# Seventeen Sets of Changes to a Nanobody Against a NIPSNAP Domain Protein

The target is a NIPSNAP domain-containing protein from Pseudomonas, and the binder is a nanobody; residues are numbered sequentially along each chain shown.

Target: MITCHVRYVIDPYQLPAFENYSRQWIRVVTRMGGNHHGYFLPAEGANNIAYCLFSFSNLADYERYRSEAEVDPECVELVTQASEQKFILSYERSFLRPVLV

Starting nanobody: QVQLVESGGGSVQAGGSLRLSCAASGTTLNTYDWGWFRQAPGKEREGVAALLNIEGWTYYADSVKGRFTVSLDNAKNTVYLQMNSLKPEDTALYYCAAGRVPLRLLLRPSKYDYWGQGTQVTVSA

The two are predicted to dock like this:
């Protein structure tokens, strides 16, 4: 199992847009065979940092998901909105080995 | 201030390979979308390859699909263009560009704010 971790720097004046983006991605990743662990938005501390975590069986399954997402109408619409509205200022993606009990 | 410096150009015979590098300074790579553009003499500057930073999605002009690959190295703060199976029609001055670019415009130069000086690629028959 491999876990994709994303750290977002977001526009704090557009948190509602980012939250809506997040809810849709949770559903879409699940539809496409991923295990989404959720988005985590600012509560205390920094007002512009968010995280998400989702998993696939391995990196090959993640790469298949990414290739399919690039042509999926819902994924394309979500990414188009983000690219136009600019509520994500930057991001950092990492792949982690989960330790679960 | 963002600076982009291309390198890795040169002369190669048809069927050969080159890897272009774009060293960025004054920013991190994850701040921008990245584009590779080229301009042959007497022609307009055209988009070759691009990376949408938000999801890491890559886009290519039809003329280079399957032959060229764009990638990042965050540790070296460098964007690459791997060019395989080169053809004489790939001969051009190649530019790296950075900007915050809407998806539908990634292969168009209009929304890219920062540009390198270019590196020449010459492919002989």

The structures and the binding outcomes described here were all computed, and none was measured in an experiment.

## 1. N53P/E55D/P102V/L103G

The short version for N53P/E55D/P102V/L103G: likely much worse binding. In the parent sequence, here the starting nanobody, N53 in CDR2 packed against the target's Y91 and bonded to it through its own backbone. E55, also in CDR2, hydrogen-bonded to the target's Y21 and paired its charge with R93. In CDR3, P102 lightly touched S83, E84 and K86, while L103 held S83 by a backbone hydrogen bond. The new complex could not be placed reliably, so the fate of these contacts is unknown. Proline stiffens a backbone and glycine loosens one, which may have disturbed both loops. The parent sequence stayed.

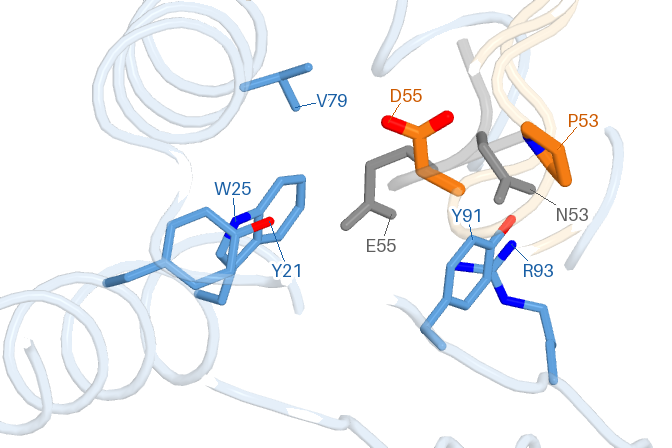
Close-up of N53P and E55D laid onto the earlier design's pose, with the old side chains gray, the new ones orange, and target residues Y21, W25, V79, Y91 and R93 blue. In every panel, a dashed line is a polar contact in that particular model; the discussion ignores those that don't recur across predictions.

## 2. P102G/L103Y

So, P102G/L103Y versus the parent sequence: the variant is predicted to bind far more weakly. Both changes sat in CDR3. P102 made only glancing contact with the target's S83, E84 and K86, and L103 contributed its backbone hydrogen bond to S83. No trustworthy position emerged for G102 or Y103. One possible reason is size, since tyrosine is much bulkier than leucine, but the glycine beside it could matter as much. The parent sequence was kept.

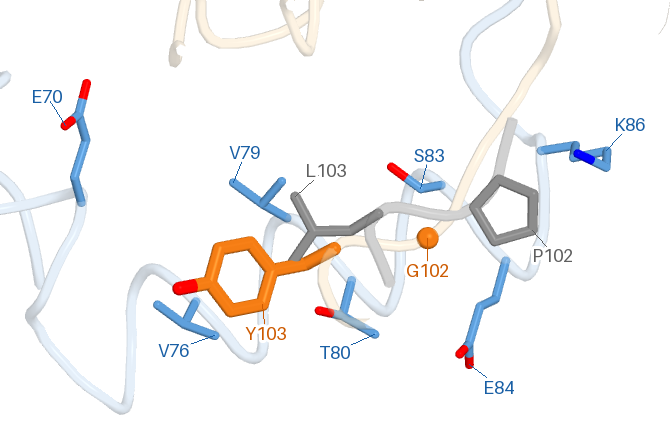
Close-up of P102G and L103Y with target residues E70, V76, V79, T80, S83, E84 and K86.

## 3. N30Y/T31Y/N53Y/E55Y

The N30Y/T31Y/N53Y/E55Y variant shows far poorer predicted binding. N30, in CDR1, packed on the target's Y91 and used its side chain to hydrogen-bond to that residue's backbone. Its neighbor T31 grazed L89 and S90. In CDR2, N53 also engaged Y91, while E55 reached Y21 and R93. With four tyrosines in place, the model gave no dependable arrangement. Four large rings may simply have been too much bulk for this surface, though the design cannot show which one hurt. Nothing was carried forward.

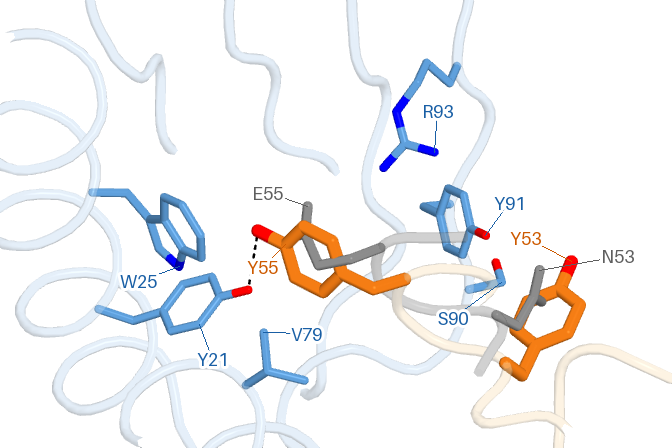
Close-up of N53Y and E55Y with target residues Y21, W25, V79, S90, Y91 and R93.

## 4. N30Y/T31V/L52Q/R100L

The binder with N30Y/T31V/L52Q/R100L should, by prediction, bind the target far less avidly than the parent sequence. The CDR1 pair, N30 and T31, lay near the target's L89, S90 and Y91. L52 in CDR2 lightly touched V79 and S83. R100 in CDR3 did more: its backbone bonded to K86, its side chain bonded to the backbone of I88, and it packed on L89. The new contacts could not be read with any confidence. Leucine's side chain cannot form hydrogen bonds, so R100L is a plausible contributor, but not an isolated one. The parent sequence remained the starting nanobody.

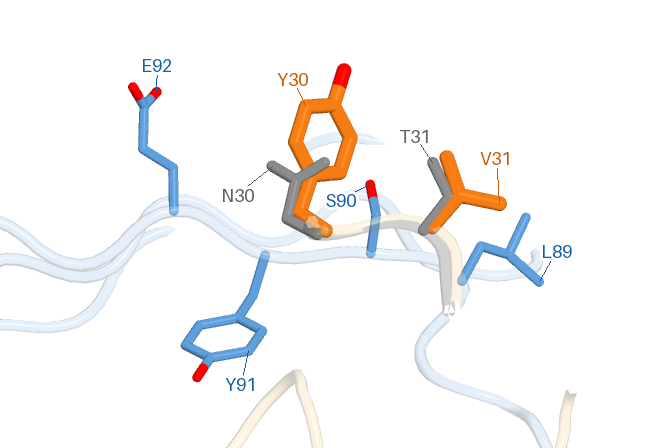
Close-up of N30Y and T31V laid onto the earlier design's pose, with target residues L89, S90, Y91 and E92.

## 5. N30S/E55M

The short version for N30S/E55M: likely better binding. In CDR1, S30 made lighter contact with the target's Y91 than N30 had, and brushed S90. In CDR2, M55 gave up E55's bonds to Y21 and R93, including the salt bridge. Instead it packed on W25 and V79, and its backbone bonded to R66. Neighboring I54 lost its packing on A82. The gain may reflect methionine's greasy side chain suiting W25 and V79, although N30S came along with it. Both changes were carried forward into a new parent sequence.

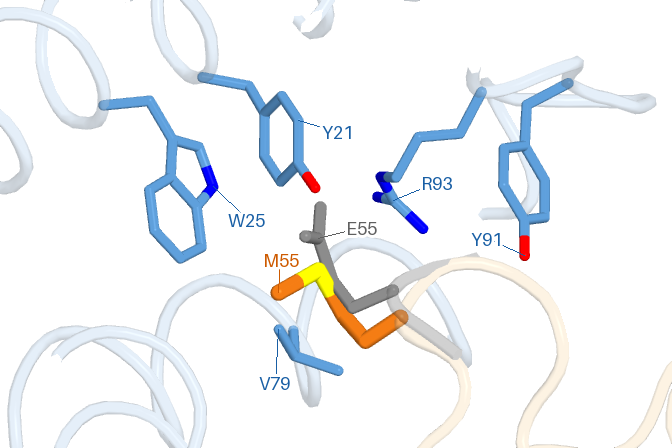
Close-up of E55M with target residues Y21, W25, V79, Y91 and R93.

## 6. I54F/G56D

So, I54F/G56D versus the parent sequence: the variant is predicted to bind tighter. Both positions are in CDR2. I54 had packed on the target's V79 and I88; F54 covered those two plus A82, S83 and Y91, and its backbone bonded to R93. D56 kept G56's backbone bond to R66 and added a salt bridge with R93, along with a hydrogen bond to Y91 and packing on it. S30 also packed more closely on Y91. A larger aromatic side chain and a well-matched negative charge could both have helped, and their shares cannot be separated. Both changes joined the parent sequence.

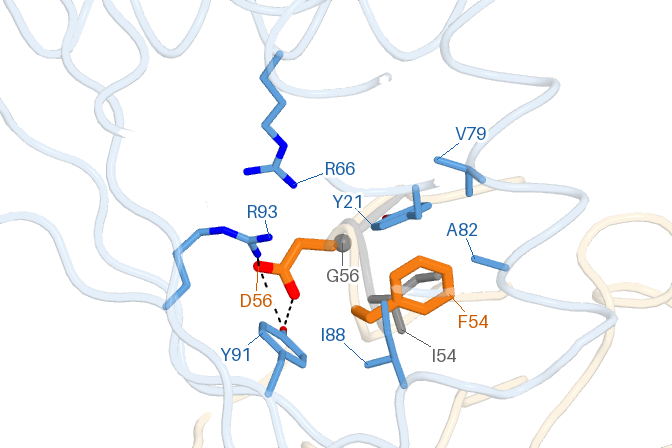
Close-up of I54F and G56D with target residues Y21, R66, V79, A82, I88, Y91 and R93.

## 7. S30D/R104N

The S30D/R104N variant shows poorer predicted binding. S30 in CDR1 had packed on the target's Y91; D30 only skimmed L89, S90 and Y91. In CDR3, R104 had formed a salt bridge with E84, and N104 was left with a slight touch. Asparagine carries no charge, so losing the attraction to E84 probably contributed, though the weaker contact at position 30 may have too. The parent sequence kept S30 and R104.

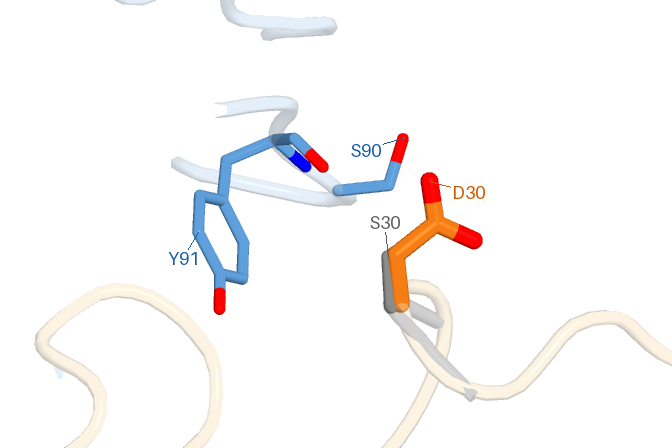
Close-up of S30D with target residues S90 and Y91.

## 8. S30N/T31R/W57R/R100Q

The binder with S30N/T31R/W57R/R100Q should, by prediction, bind the target far less avidly than the parent sequence. In CDR1, S30 packed on the target's Y91 and T31 touched L89 and S90. W57 in CDR2 packed across A69, E70, C75, V76 and V79 on the target's helices. R100 in CDR3 packed on K86 and L89 and bonded to the backbone of L89. The prediction was too unsure to show what replaced these contacts. Arginine might have suited E70, but a charge is likely a poor exchange for tryptophan among the greasy residues there. None of the four was kept.

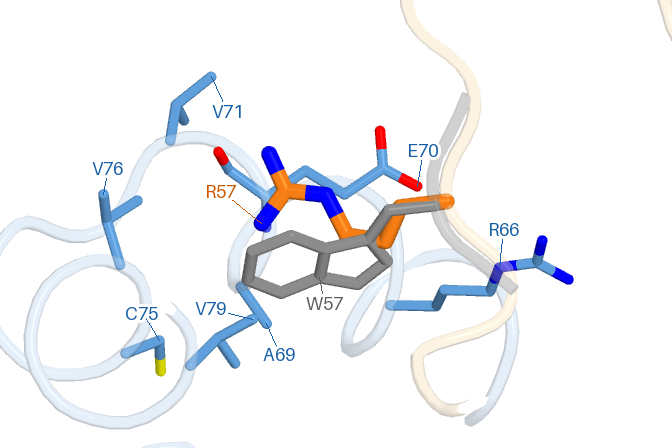
Close-up of W57R laid onto the earlier design's pose, with target residues R66, A69, E70, V71, C75, V76 and V79.

## 9. L52R/F54L

The short version for L52R/F54L: likely much worse binding. These are both CDR2 positions. L52 only lightly met the target's V79 and S83, whereas F54 packed on V79, A82, S83, I88 and Y91 and bonded to R93 through its backbone. Neither R52 nor L54 could be positioned with assurance. Leucine is still greasy but lacks phenylalanine's ring, so lost aromatic surface is one possible cause; the new charge at position 52 is another. The parent sequence held.

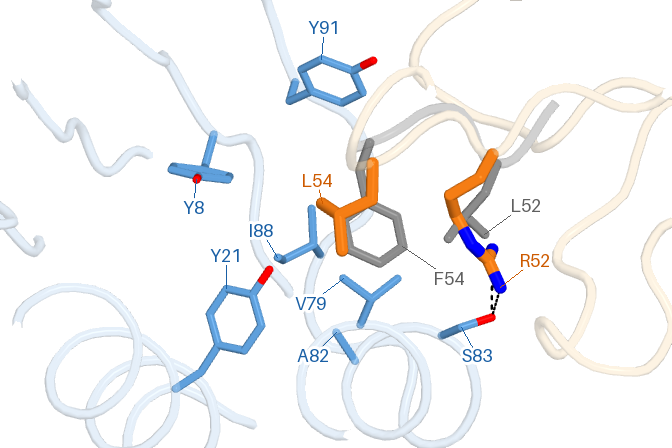
Close-up of L52R and F54L with target residues Y8, Y21, V79, A82, S83, I88 and Y91.

## 10. M55F/W57A

So, M55F/W57A versus the parent sequence: the variant is predicted to bind far more weakly. In CDR2, M55 packed on the target's W25 and V79, and W57 covered A69, E70, C75, V76 and V79. The model did not commit to a binding arrangement for the pair. Alanine is far too small to cover what tryptophan covers, which probably hurt. Whether phenylalanine at position 55 added to the damage is unresolved. M55 and W57 both stayed.

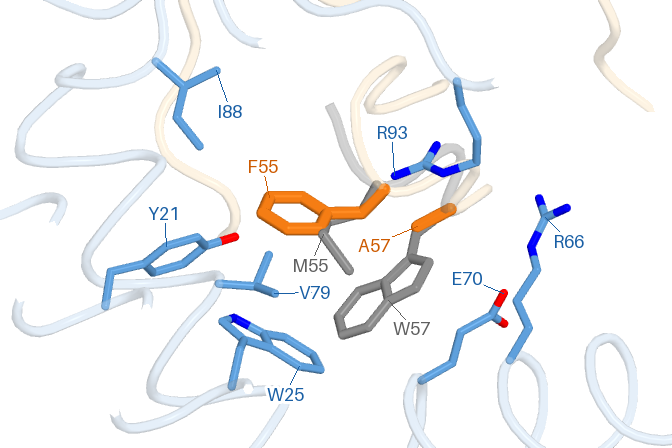
Close-up of M55F and W57A laid onto the earlier design's pose, with target residues Y21, W25, R66, E70, V79, I88 and R93.

## 11. T31R/N53M/L103V/S110D

The T31R/N53M/L103V/S110D variant shows better predicted binding. In CDR1, R31 touched the target's L89 and S90 as lightly as T31 had. In CDR2, M53 lost N53's backbone bond to Y91 but packed on both Y91 and I88. In CDR3, V103 kept the backbone bond to S83 and packed on S83 as well as T80, while position 110 had no steady target contact before or after. Elsewhere, S30 gained a hydrogen bond to S90, and R100 exchanged a bond to the backbone of L89 for one to that of I88. F54 lost packing on Y91, and W57 on V76. Greasy M53 may suit I88, but the credit remains shared. All four changes were carried forward.

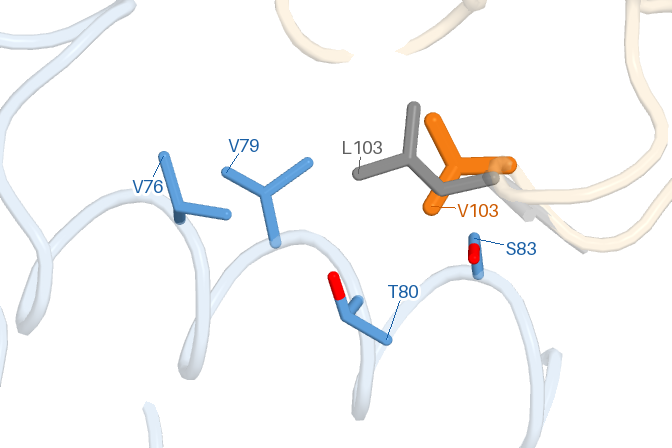
Close-up of L103V with target residues V76, V79, T80 and S83.

## 12. M53Y/R100A

The binder with M53Y/R100A should, by prediction, bind the target far less avidly than the parent sequence. M53 in CDR2 packed on the target's I88 and Y91. R100 in CDR3 packed on K86, bonded to it through its backbone, and used its side chain to bond to the backbones of K86 and I88. The replacement contacts remained unclear. Alanine cannot make those side-chain hydrogen bonds, a likely handicap, but the tyrosine may also have been harmful. The parent sequence was unchanged.

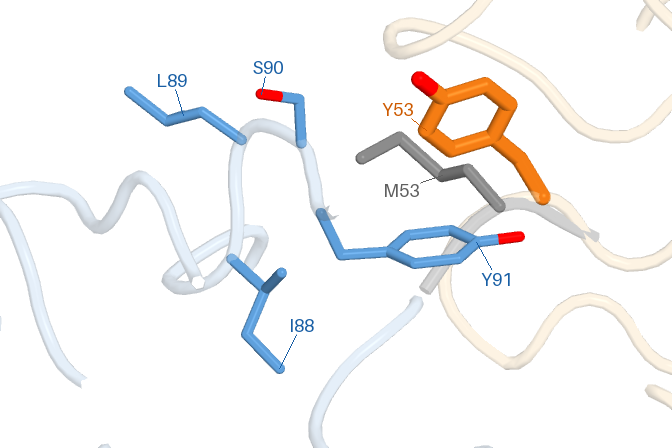
Close-up of M53Y with target residues I88, L89, S90 and Y91.

## 13. S30G/F54L/R100K/V101R

The short version for S30G/F54L/R100K/V101R: likely much worse binding. S30 in CDR1 hydrogen-bonded to the target's S90 and to the backbone of Y91. F54 in CDR2 packed on V79, A82, S83 and I88. In CDR3, R100 held K86 and I88, while V101 just met S83. No reliable pose was available for comparison. Glycine has no side chain with which to replace serine's bonds, one possible weakness among four changes. All were dropped.

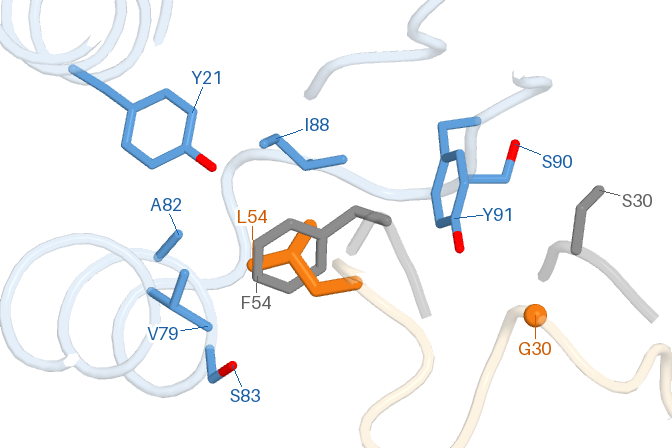
Close-up of S30G and F54L with target residues Y21, V79, A82, S83, I88, S90 and Y91.

## 14. F54I/R100L

So, F54I/R100L versus the parent sequence: the variant is predicted to bind far more weakly. F54I returned a CDR2 position to its original residue, in place of a phenylalanine packed on the target's V79, A82, S83 and I88. R100L replaced the CDR3 arginine that bonded to K86 and I88. The modelled interface was too uncertain to interpret. Leucine cannot supply arginine's side-chain hydrogen bonds, which may explain part of the drop. F54 and R100 were retained.

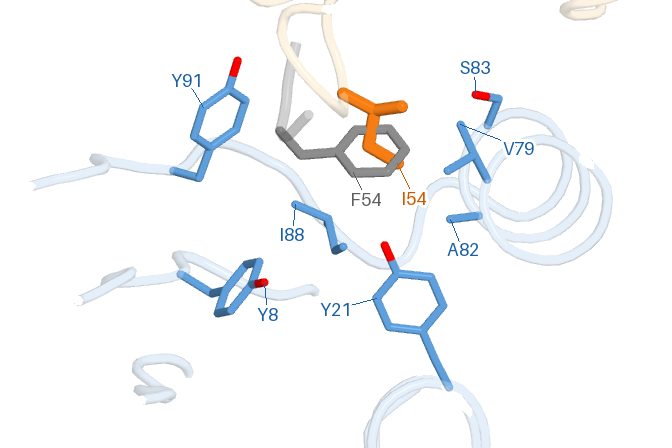
Close-up of F54I with target residues Y8, Y21, V79, A82, S83, I88 and Y91.

## 15. M55L/R100T

The M55L/R100T variant shows far poorer predicted binding. M55 in CDR2 packed on the target's W25 and V79; R100 in CDR3 held K86 and I88. Where the new side chains would settle could not be determined. Leucine is greasy like methionine, so polarity does not explain a problem at position 55. Threonine is shorter than arginine and uncharged, making R100T the easier change to suspect, though not to convict. The parent sequence stayed in place.

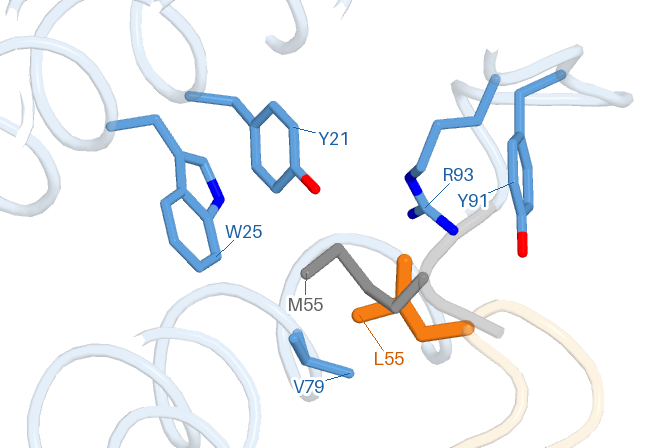
Close-up of M55L with target residues Y21, W25, V79, Y91 and R93.

## 16. F54I/V101K

The binder with F54I/V101K should, by prediction, bind the target far less avidly than the parent sequence. F54 in CDR2 packed on the target's V79, A82, S83 and I88, with a backbone bond to R93. V101 in CDR3 had only a faint contact with S83. The model offered no firm view of either replacement. R100 was untouched this time, so the loss of phenylalanine's ring is a reasonable suspect, alongside the new charge at position 101. Neither change was adopted.

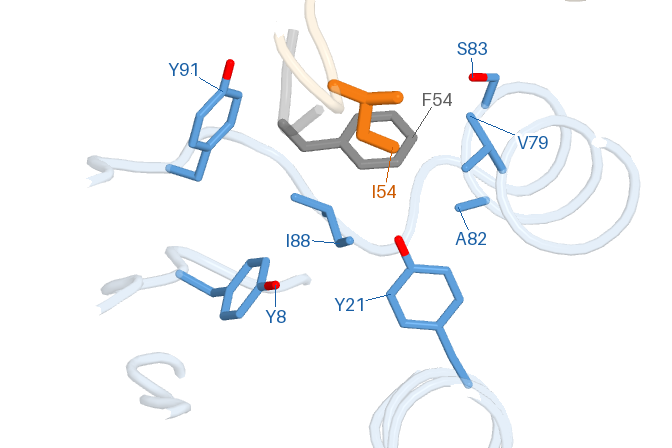
Close-up of F54I with target residues Y8, Y21, V79, A82, S83, I88 and Y91.

## 17. M53V/R100L/P102L/R104H

The short version for M53V/R100L/P102L/R104H: likely much worse binding. M53 in CDR2 packed on the target's I88 and Y91. In CDR3, R100 held K86 and I88, P102 lightly touched S83 and E84, and R104 formed a salt bridge with E84. The resulting contacts could not be established. Valine is smaller than methionine and may cover less of I88 and Y91, but three other changes came with it. The parent sequence was left as it stood.

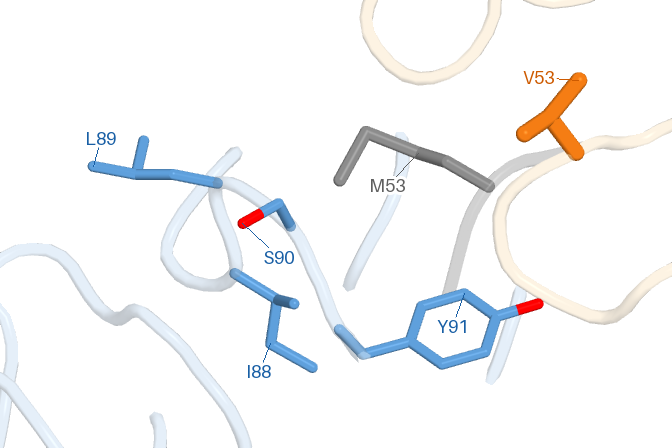
Close-up of M53V with target residues I88, L89, S90 and Y91.

## The final sequence

The best design overall was the one from trial 11, which also carries the changes from trials 5 and 6. It is predicted to bind far better than the starting nanobody, with a confidently modelled interface.

Final nanobody: QVQLVESGGGSVQAGGSLRLSCAASGTTLSRYDWGWFRQAPGKEREGVAALLMFMDWTYYADSVKGRFTVSLDNAKNTVYLQMNSLKPEDTALYYCAAGRVPVRLLLRPDKYDYWGQGTQVTVSA

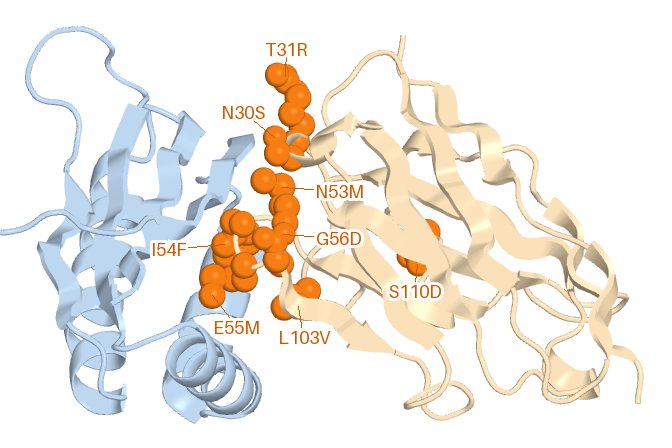
The whole final complex, with the target pale blue, the binder pale orange, and the side chains that differ from the start shown as orange spheres.

## What this target wants from a binder

The predictions favor a mostly greasy CDR2 with a few well-placed polar contacts around it. At binder position 54, phenylalanine covers the target's V79, A82, S83 and I88; leucine and isoleucine fared badly in its place, always alongside another change. Methionine looks suitable at 55, against W25 and V79, and at 53, against I88 and Y91. W57 is best left as a large aromatic, since arginine and alanine both appeared in much weaker designs.

Charge matters at the edges. D56 pairs with the target's R93, and R104 with E84. R100 should probably stay: every design that replaced it was predicted to be far worse, even with lysine, though never as a lone change. A small serine at 30 and a valine at 103 also belong to the best design.

The things to avoid are extra bulk at 30, 53 and 103, and glycine or proline substitutions in the contact loops. These remain cautions rather than rules, because every trial combined changes.